# Side-chain replacements in a minibinder directed at MsrB

The binding site examined on bacterial peptide methionine sulfoxide reductase MsrB posed a problem of mixed chemistry. Aromatic and sulfur-containing side chains lay among charged groups of both signs, many of them on loops, so a binder had to cover nonpolar surface while accommodating groups that interact well with water.

Target sequence: MTNQVTKTDAEWKKILTPEQYRILREKGTERAFTGEYWNNRDVGVYRCAACNAELFTSETKFDSHCGWPSFFAAKAKQNIRLQPDNSHGMQRTEVLCARCGGHLGHLFDDGPAPTGQRYCINSVSIKLEKKKKEEEKK

Starting 70-residue binder: SPRAELAKKLRADLDMLDLIEMELQHFLHKLQIFSPDYSPNSAEAVIYRRAIAAVDSLYDAVDVRYEAAR

Predicted starting complex, target first:
């Protein structure tokens, strides 16, 4: 069994900001070029903002010029779930956190080598855990 | 209430405009990657960027109404 996180809508509303709830639980999308991470180059691990699962690493992050943080691969595929999204008359692939079911964004086939993939992710759905510098021992 | 219902509909419109822009960026991205003679001034590239700009402008207009209603 996976280590899933299951909470009621009321419980999620208590721990998520209104914007986090709108995006992670109600499948909203942040406006392009407004999120925290669309142009961030810091080294580290991007975790689910709701349940802290490891989702992406800065090593697969690239500048798509699209206004959302973009990754060409997931850090651990078991923490990512993909499903068809036919909402709004579009045919897309939705990206979800496999642990809590939180909406992260969409997957496109227009990415760079080696995968050809672009995980187009809402900044609000993730949180960067910065890598320690060499001078920080412990 | 009619005001709360309007705000809900406008929020949904804003969400859809963001998804439309994301899709337009996808199409422009494919043009950039798969066209060996890509030019930012090609007619197709200009058209996609104009569409993105129009969606941004529409977003701003709808957002004014949304903020007034919520």
């Amino acid at each position: 069994m996976t280590n899933q996180v299951t909470k009621t809508d009321a419980e999620w509303k208590k721990i998520l900001t209104p914007e986090q709830y709108r995006i992670l639980r109600e499948k909203g999308t942040e406006r392009a070029f407004t999120g925290e991470y669309w142009n961030n180059r810091d080294v580290g691990v991007y975790r689910c903002a709701a349940c802290n699962a490891e989702l992406f690493t800065s090593e697969t992050k690239f500048d798509s010029h699209c206004g959302w943080p973009s990754f060409f691969a997931a850090k651990a595929k078991q923490n990512i779930r993909l499903q068809p999204d036919n909402s709004h008359g579009m045919q897309r692939t939705e990206v979800l956190c496999a642990r809590c079911g939180g909406h992260l964004g969409h997957l496109f086939d227009d990415g760079p080598a080696p995968t050809g993939q672009r995980y187009c992710i809402n900044s609000v759905s993730i949180k960067l855990e910065k890598k320690k510098k060499e001078e920080e021992k412990k | 209430s009619p005001r709360a219902e309007l705000a809900k509909k406008l929020r949904a419109d804003l969400d859809m405009l963001d998804l439309i822009e994301m899709e337009l960026q996808h199409f422009l991205h494919k043009l950039q990657i798969f066209s060996p003679d890509y030019s930012p001034n090609s007619a197709e590239a200009v058209i996609y960027r104009r569409a993105i700009a129009a969606v941004d402008s529409l977003y701003d207009a709808v957002d004014v109404r949304y903020e007034a209603a919520r």

All structures and binding effects described here were computed, and however plausible, none was measured. Each trial compared a replacement in the binder with the parent, meaning the best design up to that point.

## Trial 1: L19D

For L19D, the predicted binding outlook was strongly positive. In helix 1 of the binder, L19 had rested against target T29 and R92, with a backbone hydrogen bond to R92. Aspartate formed a salt bridge with that arginine and hydrogen bonds to target T29 and H88, although binder E23 lost its own salt bridge to R92. A carboxylate probably suited this polar, positively charged neighborhood better than a hydrocarbon did. L19D was carried forward.

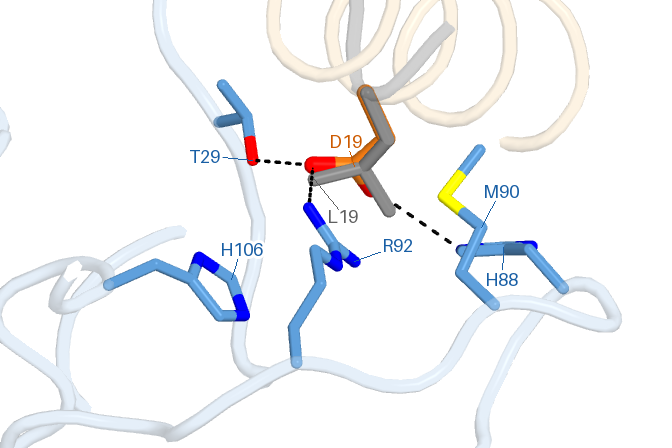
L19D with target T29, H88, M90, R92 and H106, showing the old side chain in gray, the new one in orange and target residues in blue. The close-ups each come from a single predicted structure, whose polar contacts are dashed; a bond that most other predictions lack is treated as absent in the text.

## Trial 2: D19E

The D19E variant was predicted to engage the target about as strongly as the parent did. Glutamate, longer by one methylene group, kept the hydrogen bond to target T29 and the salt bridge with R92. It lost the hydrogen bond to target H88 but still touched that residue and also reached M90. The shared charge appeared to matter more than the exact length. D19 was retained.

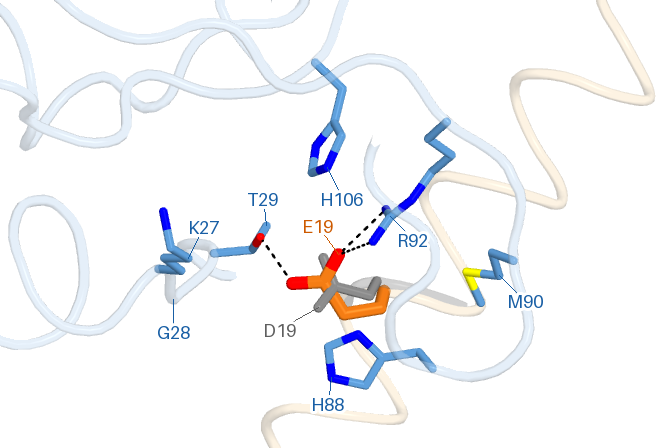
D19E among target residues including T29, H88, M90 and R92.

## Trial 3: H29R

The computed affinity of H29R was an improvement over the parent. Binder H29, in helix 1, had hydrogen-bonded to target D110 and the backbone of S64 while touching C66 and R118. Arginine kept these neighbors, formed a salt bridge with D110 and hydrogen-bonded to the backbones of both S64 and D110. Pairing with the aspartate seemingly outweighed any repulsion from nearby target R118. H29R joined L19D in the parent.

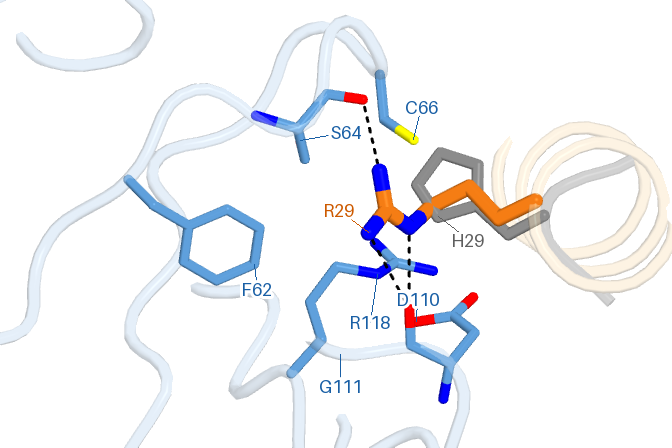
H29R beside target residues including S64, C66, D110 and R118.

## Trial 4: M16E

Carrying M16E, the binder was expected to attach with about equal firmness. Methionine at this helix 1 position had leaned against target H88, and glutamate preserved the contact while adding a hydrogen bond. The new bond may only have repaid the cost of drawing a carboxylate partly out of water. The parent kept M16.

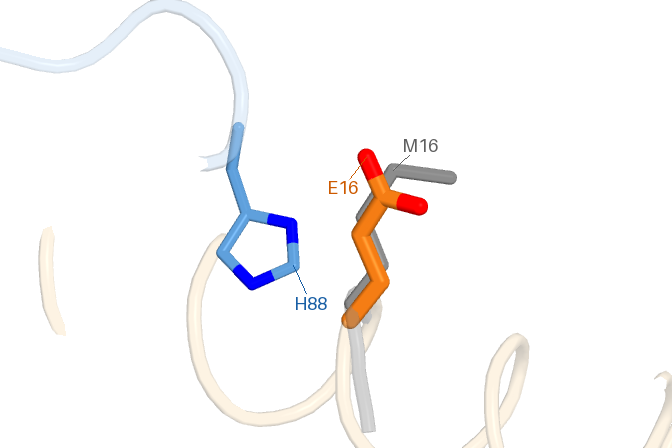
M16E next to target H88.

## Trial 5: Q25Y

When Q25Y was evaluated, the resulting design was modelled as roughly as tight a binder as the parent. Q25, in helix 1, had touched target C66, whereas the tyrosine ring also reached target F33 and W68. The contacts did not explain why this wider aromatic packing brought no advantage. Q25 stayed in place.

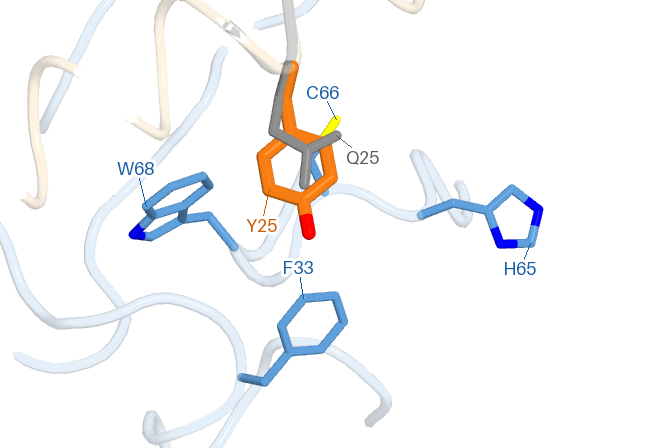
Q25Y with target F33, H65, C66 and W68.

## Trial 6: H26L

With H26L made, binding was predicted to be far poorer. H26, in helix 1, had lain against target F108 and D110 and hydrogen-bonded to the latter. The leucine variant could not be placed reliably on the target, so its contacts were unknown. A leucine side chain offers neither a flat ring nor a hydrogen-bonding group, and either loss could have contributed. The replacement was dropped.

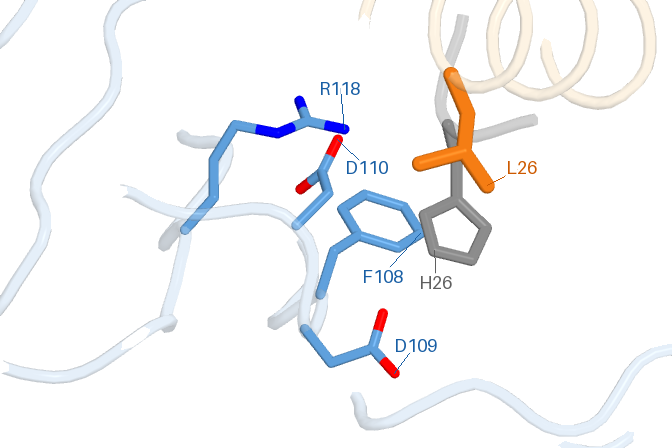
H26L with target F108, D109, D110 and R118.

## Trial 7: R29D

The modelled binding outlook for R29D was strongly negative. Aspartate gave up the arginine's salt bridge with target D110 and its hydrogen bonds to the target backbone at S64 and D110. It gained a salt bridge with target R118, but also placed negative charge beside D110. That repulsion, together with the shorter reach, probably outweighed the new pairing. R29 was retained.

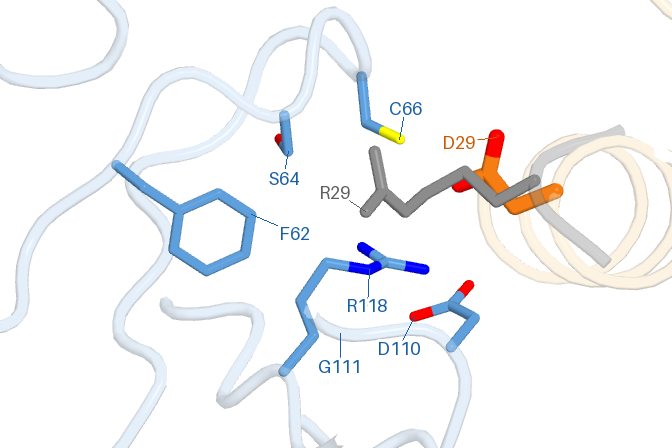
R29D near target residues including S64, D110 and R118.

## Trial 8: S1D

The S1D variant engaged the target, by prediction, about as strongly as the parent did. The position lay in a loop at the binder's amino terminus, and neither serine nor aspartate made a persistent contact with the target, consistent with the lack of effect. The parent was unchanged.

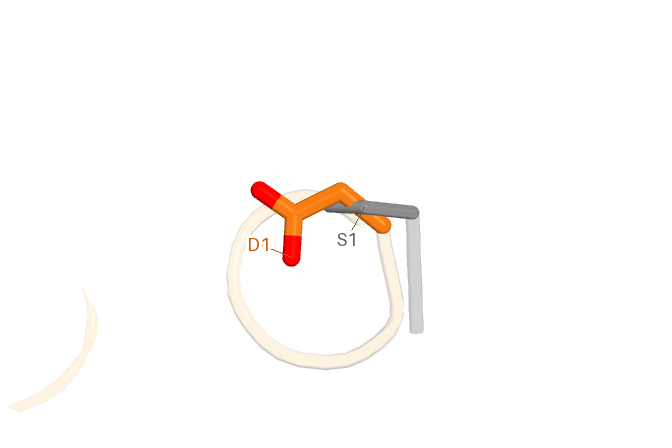
S1D, with no target residue near enough to be drawn.

## Trial 9: M22K

For M22K, computed affinity showed a steep decline from the parent. M22 had projected from helix 1 into a cluster formed by target W68, H106, F108 and C120. No dependable bound arrangement emerged for the lysine variant. Although both side chains are long and flexible, lysine ends in a charge that would presumably be costly to bury among these largely nonpolar groups. M22 was kept.

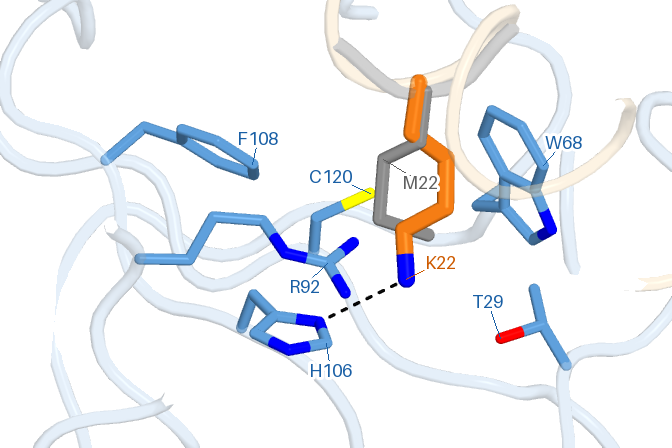
M22K among target residues including W68, H106, F108 and C120.

## Trial 10: H26R

Bearing H26R, the binder was expected to attach less firmly. Arginine still met target F108 but lost the histidine's contact and hydrogen bond with target D110, and formed no salt bridge in return. Elsewhere, binder D19 lost its contact and hydrogen bond with target H88, and binder E21 parted from target W68. Taken with H26L, this suggested that the site favored histidine's compact shape and hydrogen-bonding geometry, for which positive charge was no substitute. H26 remained.

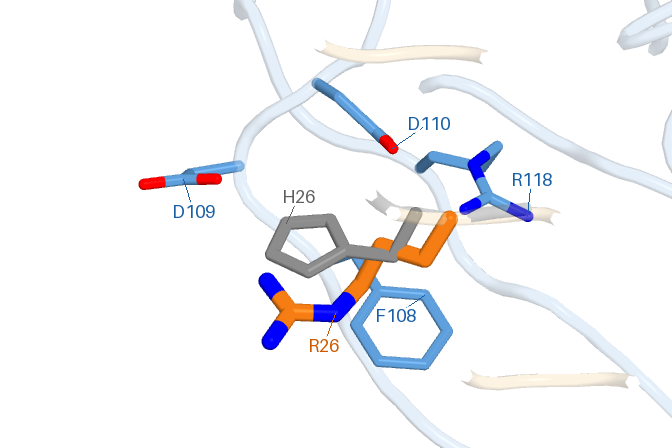
H26R beside target F108, D109, D110 and R118.

## Trial 11: I33V

Evaluation of I33V gave a binder predicted to be about as tight as the parent. I33, in helix 1, had sat against target D110, while the smaller valine only grazed D110 and G111. The packing supplied by the extra carbon therefore seemed to contribute little. The parent kept I33.

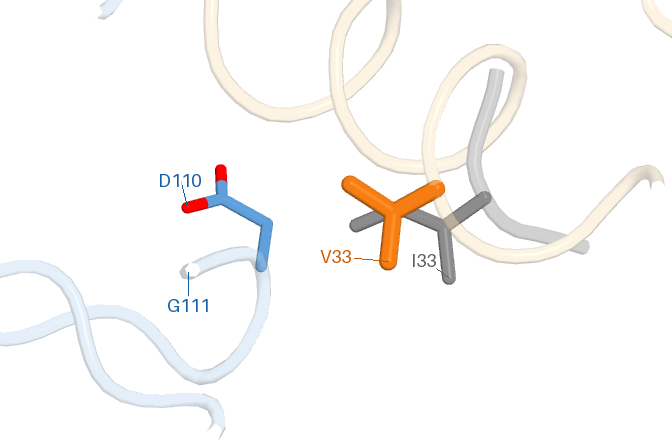
I33V near target D110 and G111.

## Trial 12: D19E

When D19E was made again, now in a parent containing H29R, predicted binding was comparable. As before, glutamate preserved the hydrogen bond to target T29 and the salt bridge with R92, and exchanged the hydrogen bond to H88 for contact with M90. The arginine farther along the helix had apparently not altered this tolerance for either acid. D19 was retained.

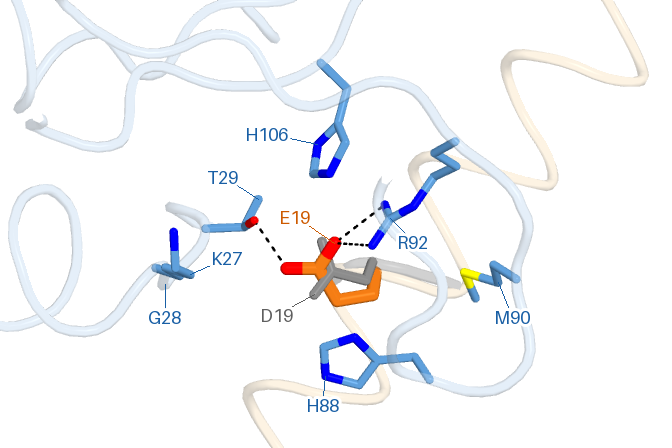
D19E with surrounding target residues, including T29, H88, M90 and R92.

## Trial 13: Q25M

For Q25M, the computed binding outlook was neutral. Methionine kept the glutamine's contact with target C66 and extended to W68, but binder E21 lost contact with W68 and binder M22 with target H106. These changes may have offset one another, although the similar result with tyrosine suggested that extra packing from position 25 was simply of little value. Q25 stayed.

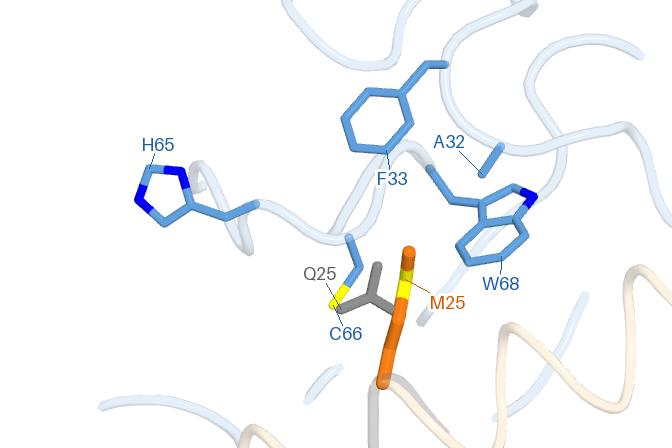
Q25M with target A32, F33, H65, C66 and W68.

## Trial 14: D18A

The D18A variant was predicted to engage the target more strongly than the parent did. D18, in helix 1, had touched target T29 and R31 without forming a salt bridge or hydrogen bond. Alanine touched only T29, while new contacts appeared between binder D15 and target G28 and between binder D19 and target T29. Removing an unpaired carboxylate may have lowered the cost of shedding water and let the helix settle against this loop. D18A was carried forward.

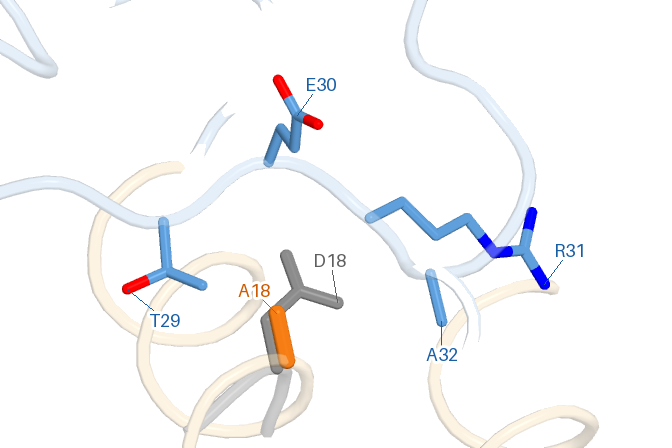
D18A beside target T29, E30, R31 and A32.

## Trial 15: M16E

Tested again in the parent containing D18A, M16E showed no appreciable departure in predicted affinity. Glutamate once more kept the methionine's contact with target H88 and added a hydrogen bond. In both backgrounds, nonpolar and polar contact with this histidine appeared similarly useful. M16 was retained.

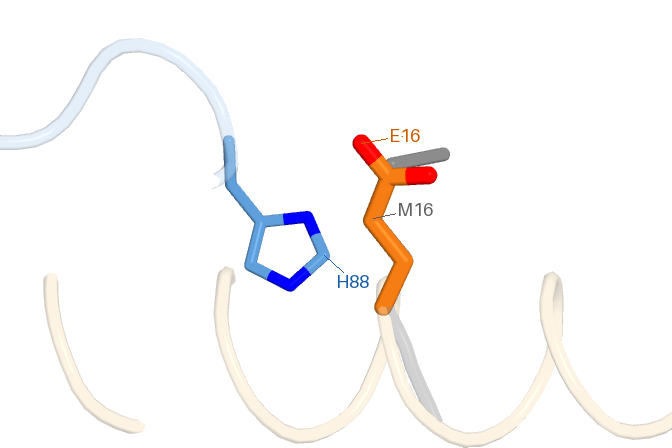
M16E alongside target H88.

## Trial 16: I33H

Carrying I33H, the binder was expected to hold the target about as firmly as the parent. Histidine replaced the isoleucine's packing against target D110 with a hydrogen bond to that residue's backbone. Together with I33V, this suggested a tolerant position at which neither kind of contact was decisive. I33 was kept.

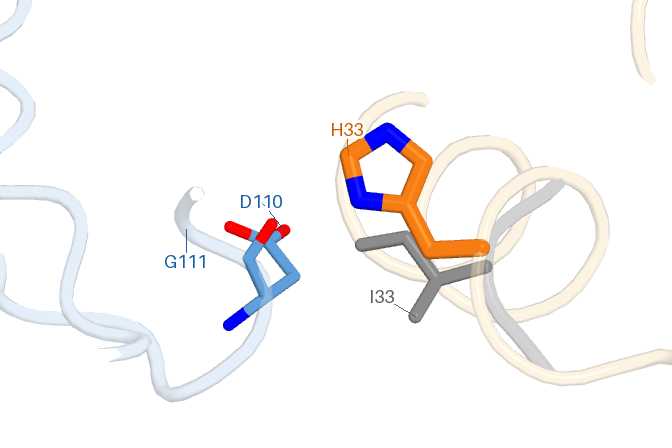
I33H near target D110 and G111.

## The final design and the preferences of the site

The best design combined D18A+L19D+H29R. It was predicted to bind far better than the starting design, and its interface was modelled with confidence.

Final binder sequence: SPRAELAKKLRADLDMLADIEMELQHFLRKLQIFSPDYSPNSAEAVIYRRAIAAVDSLYDAVDVRYEAAR

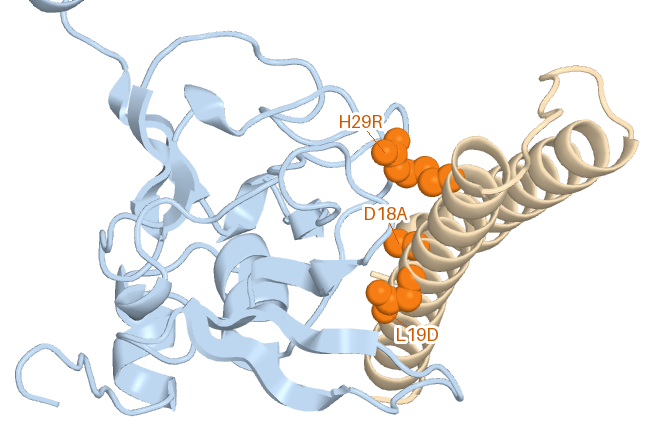
The final complex, with the target in pale blue, the binder in pale orange and side chains that differ from the start as orange spheres.

The predictions favored an interface carried mainly by binder helix 1, with a nonpolar center between oppositely charged anchors. Position 19 was best served by an acid, either aspartate or glutamate, facing target R92 and T29. Methionine suited position 22, against target W68, H106, F108 and C120. Histidine was preferred at 26, where it met target F108 and D110, and arginine at 29, where it bonded to target D110 and the backbone of S64. At 18, beside target T29, a small neutral alanine was favored over aspartate.

Binder positions 16, 25 and 33 tolerated the replacements tried, without predicted gain. Salt bridges also linked binder D15 to target R22, and binder D56 and D60 in helix 2 to target R31, but their importance was not tested. The predictions argued against burying lysine at 22, exchanging the histidine at 26 for leucine or arginine, and placing an acid at 29 next to target D110.